The binder covers a largely helical surface of a family 28 glycosyl transferase from Nocardioidaceae. This surface includes a C-terminal helix lined with hydrophobic and charged side chains, a neighboring aromatic patch and several glycine- or histidine-bearing loops. The binder is a 91-residue, four-helix miniprotein.

Target sequence: MSPPLVAVLVGTDHHRFDRLVAWAADLQYRGVFRLHVQHGATPLPPAVPGSAMLGPGALADLLDRADAVVTHAGPGTIMDAREHGHTPIVVPRDPALGEHVDDHQLRFARFLARSGTVVTAYDAAELRARLDLAVLLGHPLPVHRAPSPTLARFEALVEDLVHR

Starting binder sequence: MEEILEKYISKLKKVKEKLPPELLDKILYKSLRFARFMESINLSEEERKEMYYFVFVGLGKHIDEIEKAKNKEELEKKIKEFVKFIEEVFD

Folding the sequences together gives this model.
Amino acid sequence: MSPPLVAVLVGTDHHRFDRLVAWAADLQYRGVFRLHVQHGATPLPPAVPGSAMLGPGALADLLDRADAVVTHAGPGTIMDAREHGHTPIVVPRDPALGEHVDDHQLRFARFLARSGTVVTAYDAAELRARLDLAVLLGHPLPVHRAPSPTLARFEALVEDLVHR
Amino acid sequence: MEEILEKYISKLKKVKEKLPPELLDKILYKSLRFARFMESINLSEEERKEMYYFVFVGLGKHIDEIEKAKNKEELEKKIKEFVKFIEEVFD
């Protein structure tokens, strides 16, 4: 049986996220996981499979095939993962390490983790533990719900804005 | 929460003629997608309000700068800053 496939989504921000890529690469070198890394501006180490950018179709295909998803704390990538049935493992970018301009990824990750929307990892050991559990348990299917009154109001505001 | 969204749309209306049409379409698409996501997950009202505040008040500040632009050169600069923020906040 081949190792589980892990999608690693670094984001397209111009700041490098070498820390996440290095953690993931170590796990592949050890033979524990297979990777596909969407790496943006972050160079990949030798023999680590990836693409700098993924179009919507390629990203959807990757997320459908993946056994687990690791991502930065970007709302777009988190939404993509969840729409494909994953509870993503989120490693937020840290401005103290030069990975982002401010701490909003750290704050966003904390809020989402409280609801179980994501799980967080703040070091390599945590990342490994989160991945082991995600592969073992699988990922739940999304539950469809009726639109909220807030969303309906916002949709109406947007429609009114574009109407002449 | 609705007040935050109403203020954001009101500010965007003020500058929509100054924005490239494709940028307006992009920000509206991303805004709706984010709102759909936030309403689909189990968050407290306080948590949801904080997330809406962070995103839409942040966008609103850039929109205010676009509204205040005095000339074409300044307008182009503020639009570039807005695009950069959109890419960061919705990445």

All structures and effects are computed, not measured, and come from comparing predicted interfaces. Each variant is made from, and compared with, the best design so far, called the parent. Edited positions always belong to the binder.

## Variant 1: Glu17Ser/Ser31Ala

Glu17 in helix 1 has no steady target contact, while Ser31 in helix 2 rests against target Phe154. The pair of edits is predicted to diminish binding. Ser17 stays clear of the target and Ala31 still meets Phe154, so the contacts leave the decline unexplained.

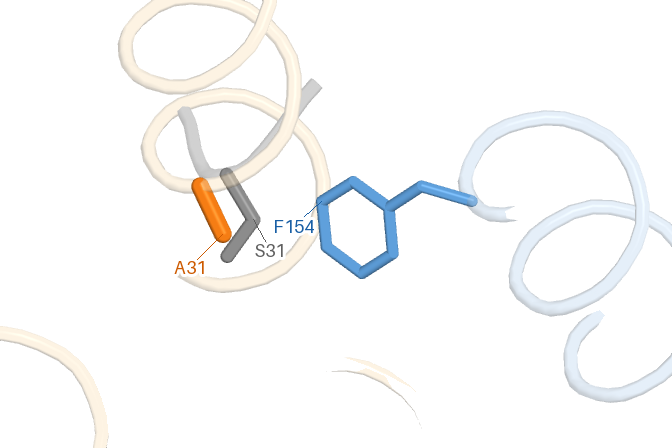
Ser31Ala beside target Phe154, with the old side chain gray, the new one orange and target residues blue. Each close-up shows one of several predicted models, with close polar atoms joined by dashes; the description keeps to bonds found in a majority of the models.

## Variant 2: Ser31Pro

The same serine beside target Phe154 becomes proline. By the model, this variant is less likely to bind. Pro31 only grazes Phe154, and binder Phe34 loses target Pro75. Proline lacks a backbone NH and may distort helix 2.

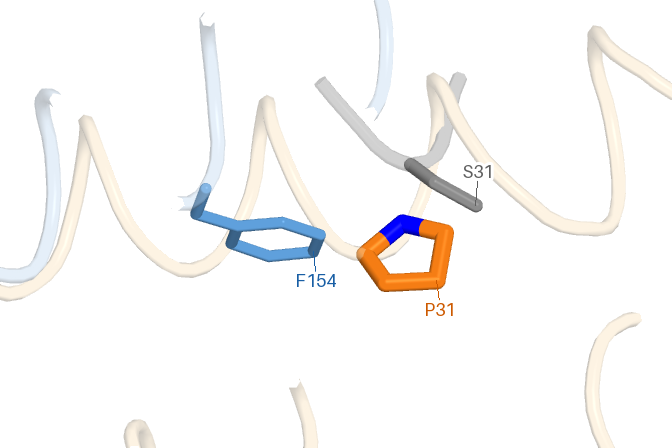
Ser31Pro beside target Phe154.

## Variant 3: Leu12Met

Leu12 in helix 1 lies against target Leu161. Methionine leaves predicted binding about the same, and the parent stays. Met12 hardly reaches Leu161, but binder Leu28 now does, suggesting that neighbors can compensate.

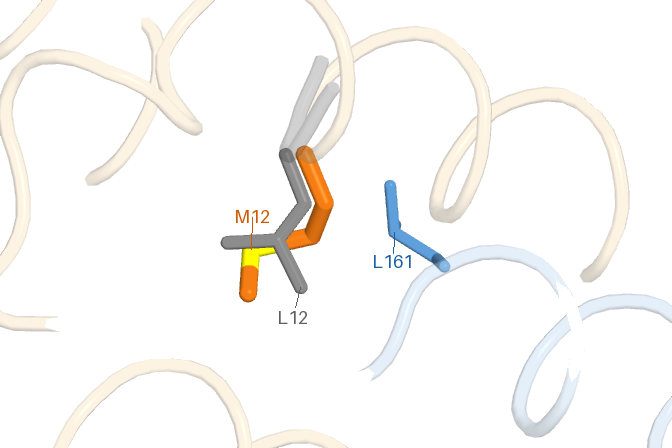
Leu12Met near target Leu161.

## Variant 4: Phe34Leu/Met51Arg

Phe34 in helix 2 covers target Pro75, and Met51 in helix 3 contacts target Phe108 and Phe111. Together the edits are predicted to diminish binding sharply. Leu34 leaves Pro75 and merely brushes target Met79, while Arg51 still meets both phenylalanines. Losing the ring, placing a charge in a hydrophobic patch, or both could be responsible.

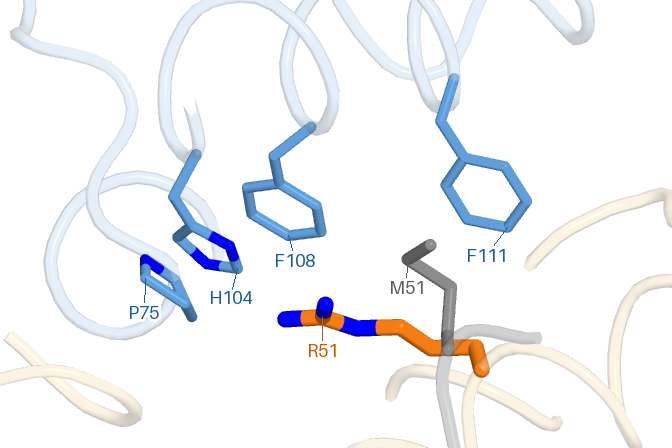
Met51Arg with target Pro75, His104, Phe108 and Phe111.

## Variant 5: Leu5Arg/Leu32His

Leu5 in helix 1 touches target Phe154, and Leu32 in helix 2 spans target Phe154, Glu155 and Val158. The model rates this variant less likely to bind. Arg5 lies against target Leu151 and Phe154, while His32 hydrogen-bonds to Glu155 but loses Val158. Polar groups may cover this hydrophobic stripe less well, though neither edit is tested alone.

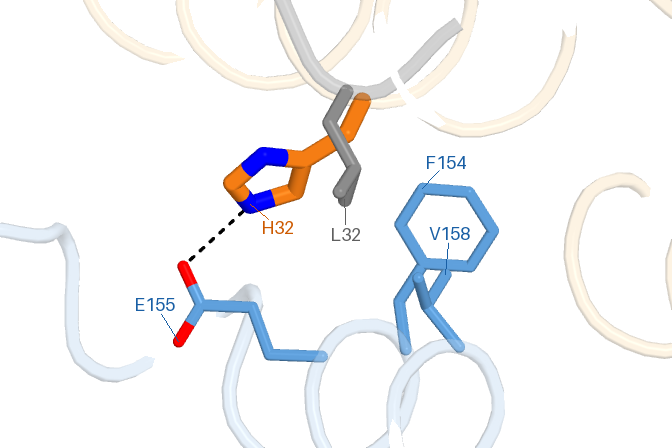
Leu32His with target Phe154, Glu155 and Val158.

## Variant 6: Phe90Leu

Phe90 in helix 4 forms a main-chain hydrogen bond with target Gly76. Predicted binding is essentially unchanged, so the edit is not kept. Leu90 preserves the bond, as expected for an interaction that needs no particular side chain.

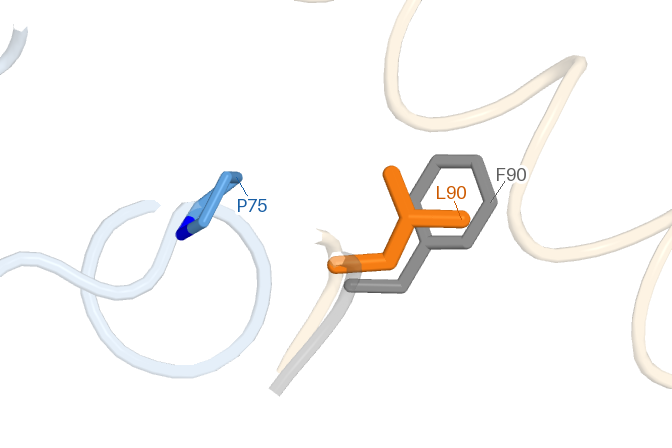
Phe90Leu near target Pro75.

## Variant 7: Ile9Tyr

Ile9 in helix 1 nestles among target Phe154, Leu157 and Leu161. Tyrosine is predicted to diminish binding. It gains a hydrogen bond to the Leu157 backbone but leaves Phe154, and binder Leu12 and Lys16 lose packing and a hydrogen bond, respectively, with Leu161. The ring is probably too bulky here.

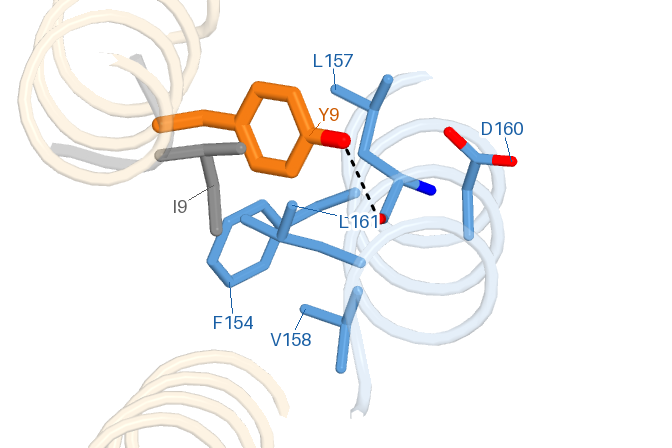
Ile9Tyr with target Phe154, Leu157, Val158, Asp160 and Leu161.

## Variant 8: Ile9Phe

The isoleucine among target Phe154, Leu157 and Leu161 now becomes phenylalanine. The result is far less likely to bind, by the model. Phe9 trades Leu161 for target Val158, and binder Tyr8 loses Phe154. Both aromatic replacements suggest that shape matters here beyond hydrophobicity.

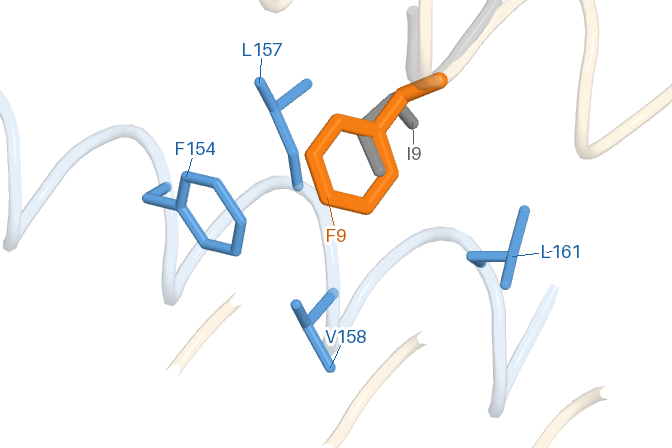
Ile9Phe with target Phe154, Leu157, Val158 and Leu161.

## Variant 9: Glu6Leu/Glu88Arg

Glu6 in helix 1 forms a salt bridge with target Arg153 and touches target Leu157. Glu88 in helix 4 sits near the like-charged target Asp13. The combination is predicted to diminish binding. Arg88 pairs with target Asp102 and contacts His100, Val101 and His104, but Leu6 gives up the Arg153 bridge and scarcely meets Leu157. Losses at helix 1 may outweigh the new contacts.

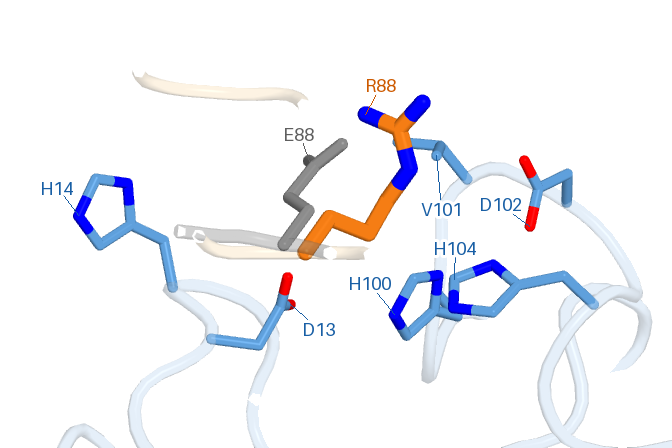
Glu88Arg with target Asp13, His14, His100, Val101, Asp102 and His104.

## Variant 10: Phe54Tyr

Phe54 in helix 3 leans on target His104. Tyrosine is predicted to boost binding, and this variant becomes the parent. Tyr54 keeps the ring contact and adds hydrogen bonds to target Asp102 and His104. Its hydroxyl probably suits this polar edge of the site.

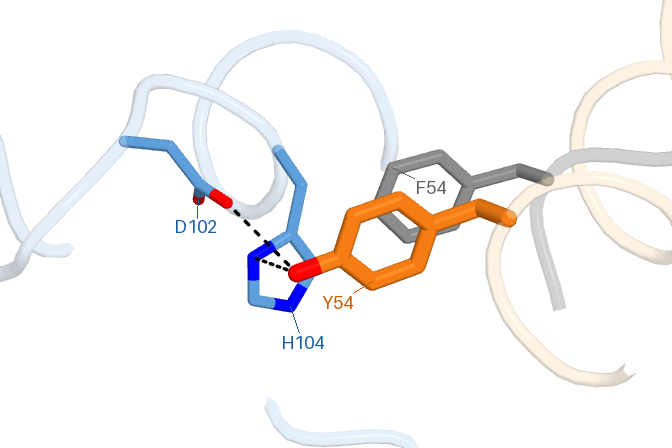
Phe54Tyr with target Asp102 and His104.

## Variant 11: Lys13Arg/Leu32Arg/Ser44Thr

Lys13 in helix 1 pairs with target Asp160 and touches target Leu161. Leu32 spans target Phe154, Glu155 and Val158, while loop residue Ser44 has no steady contact. By the model, the variant is more likely to bind, and all three edits carry forward. Arg13 keeps the lysine's contacts, though near the like-charged target Arg164, and Thr44 grazes target Arg114. Arg32 forms a salt bridge with Glu155 while retaining Val158. That bridge may help, but its effect is not isolated.

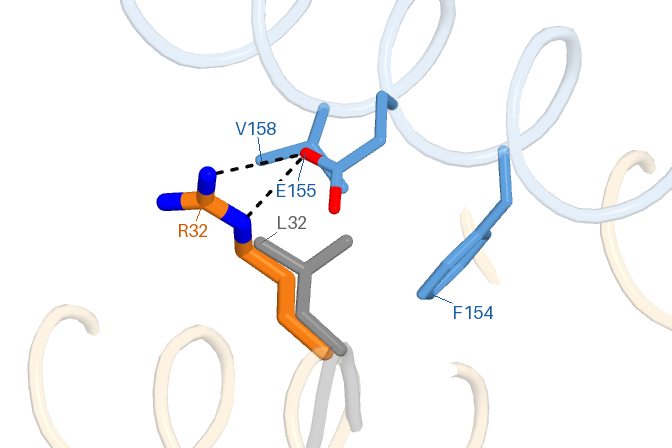
Leu32Arg with target Phe154, Glu155 and Val158.

## Variant 12: Tyr8Arg/Ile41Gln/Glu50Asp

Tyr8 in helix 1 rests on target Phe154, and loop residue Ile41 on target Thr117. Glu50 in helix 3 pairs with target Arg107 and touches target Phe111. These edits are predicted to diminish binding greatly. Gln41 adds a hydrogen bond to Thr117, but Arg8 has no steady contact and the shorter Asp50 loses the salt bridge. Either loss could contribute.

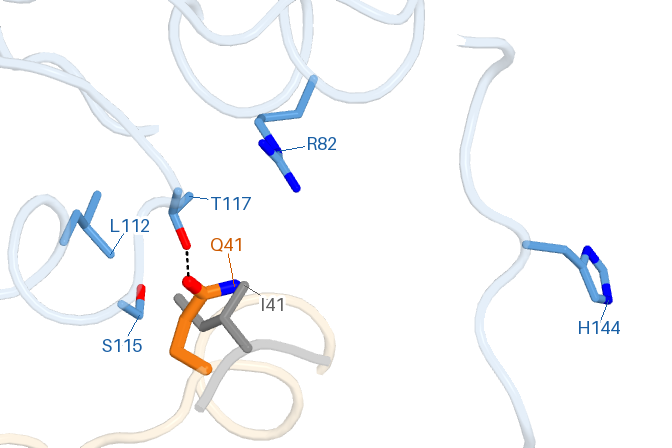
Ile41Gln with target Arg82, Leu112, Ser115, Thr117 and His144.

## Variant 13: Met51Ser/Glu88Ile

In the parent, Met51 contacts target Phe108, Phe111 and Leu112, and Glu88 remains near target Asp13. The edits are predicted to boost binding, giving a new parent. Ser51 only skims the phenylalanines, while binder Met38 gains contact with Phe108. Ile88 lightly touches Asp13 and target His100. Relief of charge repulsion is a plausible cause, although the edits are not separated.

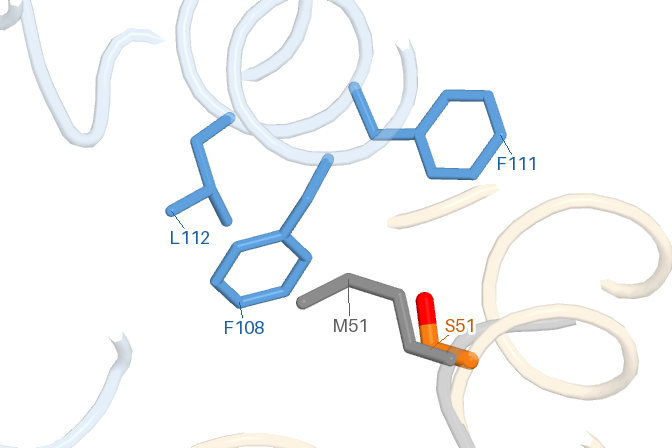
Met51Ser with target Phe108, Phe111 and Leu112.

## Variant 14: Arg13Lys/Arg32Leu

Arg13 pairs with target Asp160, and Arg32 with target Glu155. With the starting residues restored, the design is about as likely to bind, by the model, and the parent is retained. Lys13 keeps its bridge, and Leu32 exchanges the Glu155 bridge for packing that includes target Phe154. The two solutions appear comparable in this background, which cautions against crediting the arginines for variant 11.

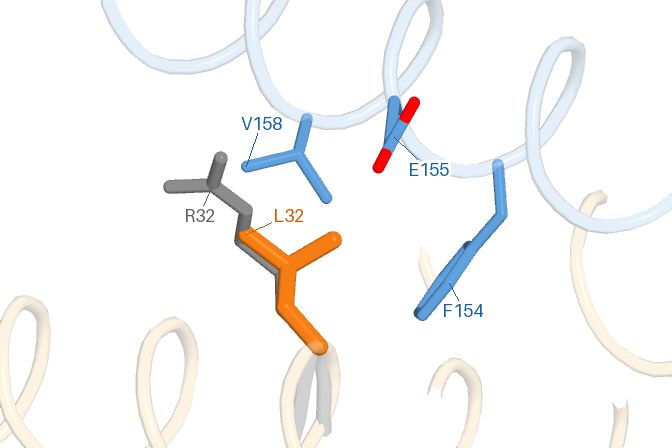
Arg32Leu with target Phe154, Glu155 and Val158.

## Variant 15: Phe34Tyr/Lys77Glu/Phe90Leu

Phe34 covers target Pro75, Lys77 in helix 4 has no steady contact, and Phe90 bonds through its backbone to target Gly76. Predicted binding holds roughly level, and the edits are not adopted. Tyr34 and Leu90 preserve those contacts and Glu77 makes none, which probably explains the tolerance.

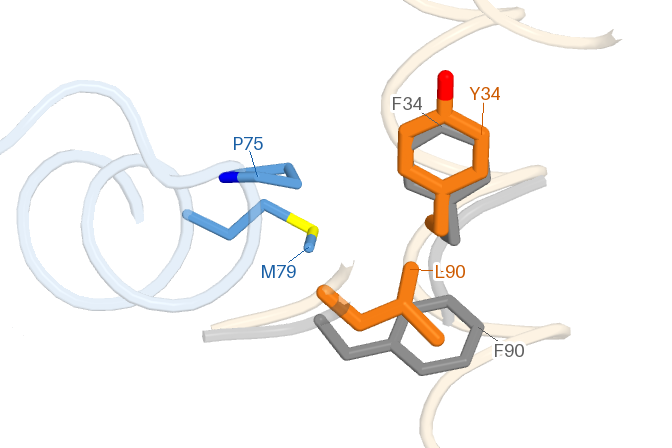
Phe34Tyr and Phe90Leu with target Pro75 and Met79.

## What the target favors

The best design is variant 13, carrying Lys13Arg/Leu32Arg/Ser44Thr/Met51Ser/Phe54Tyr/Glu88Ile. It has a confidently modelled interface and is predicted to bind far better than the start.

Final binder sequence: MEEILEKYISKLRKVKEKLPPELLDKILYKSRRFARFMESINLTEEERKESYYYVFVGLGKHIDEIEKAKNKEELEKKIKEFVKFIEIVFD

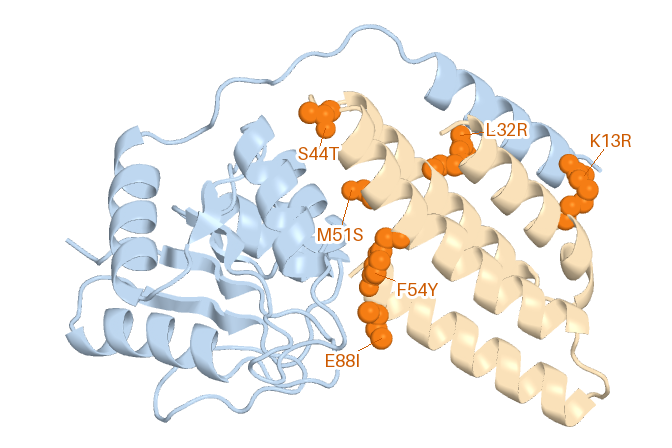
The final complex, with the target pale blue, the binder pale orange and side chains that differ from the start as orange spheres.

The predictions favor hydrophobic cover over target Phe154, Leu157, Val158 and Leu161, supplied by binder Leu5, Tyr8, Ile9, Leu12 and Leu28. Position 9 prefers isoleucine to an aromatic ring, while position 32 accepts leucine or arginine. An aromatic at binder position 34 suits target Pro75, and tyrosine at 54 suits target Asp102 and His104.

Complementary charges border this core: binder Glu6, Arg13, Arg36, Glu47 and Glu50 pair with target Arg153, Asp160, Glu155, Arg114 and Arg107, respectively. Binder Arg33 bridges target Asp80 and Glu83, and the binder's C-terminus hydrogen-bonds to target Thr12, Gly76 and Thr77. Several of these contacts are never varied, so their importance is inferred.

The predictions disfavor proline at binder position 31 and aromatic bulk at 9. More tentatively, since the evidence comes from combined edits, they argue against arginine at 5, 8 or 51, losing the glutamate bridges at 6 and 50, and an acidic residue at 88 beside target Asp13.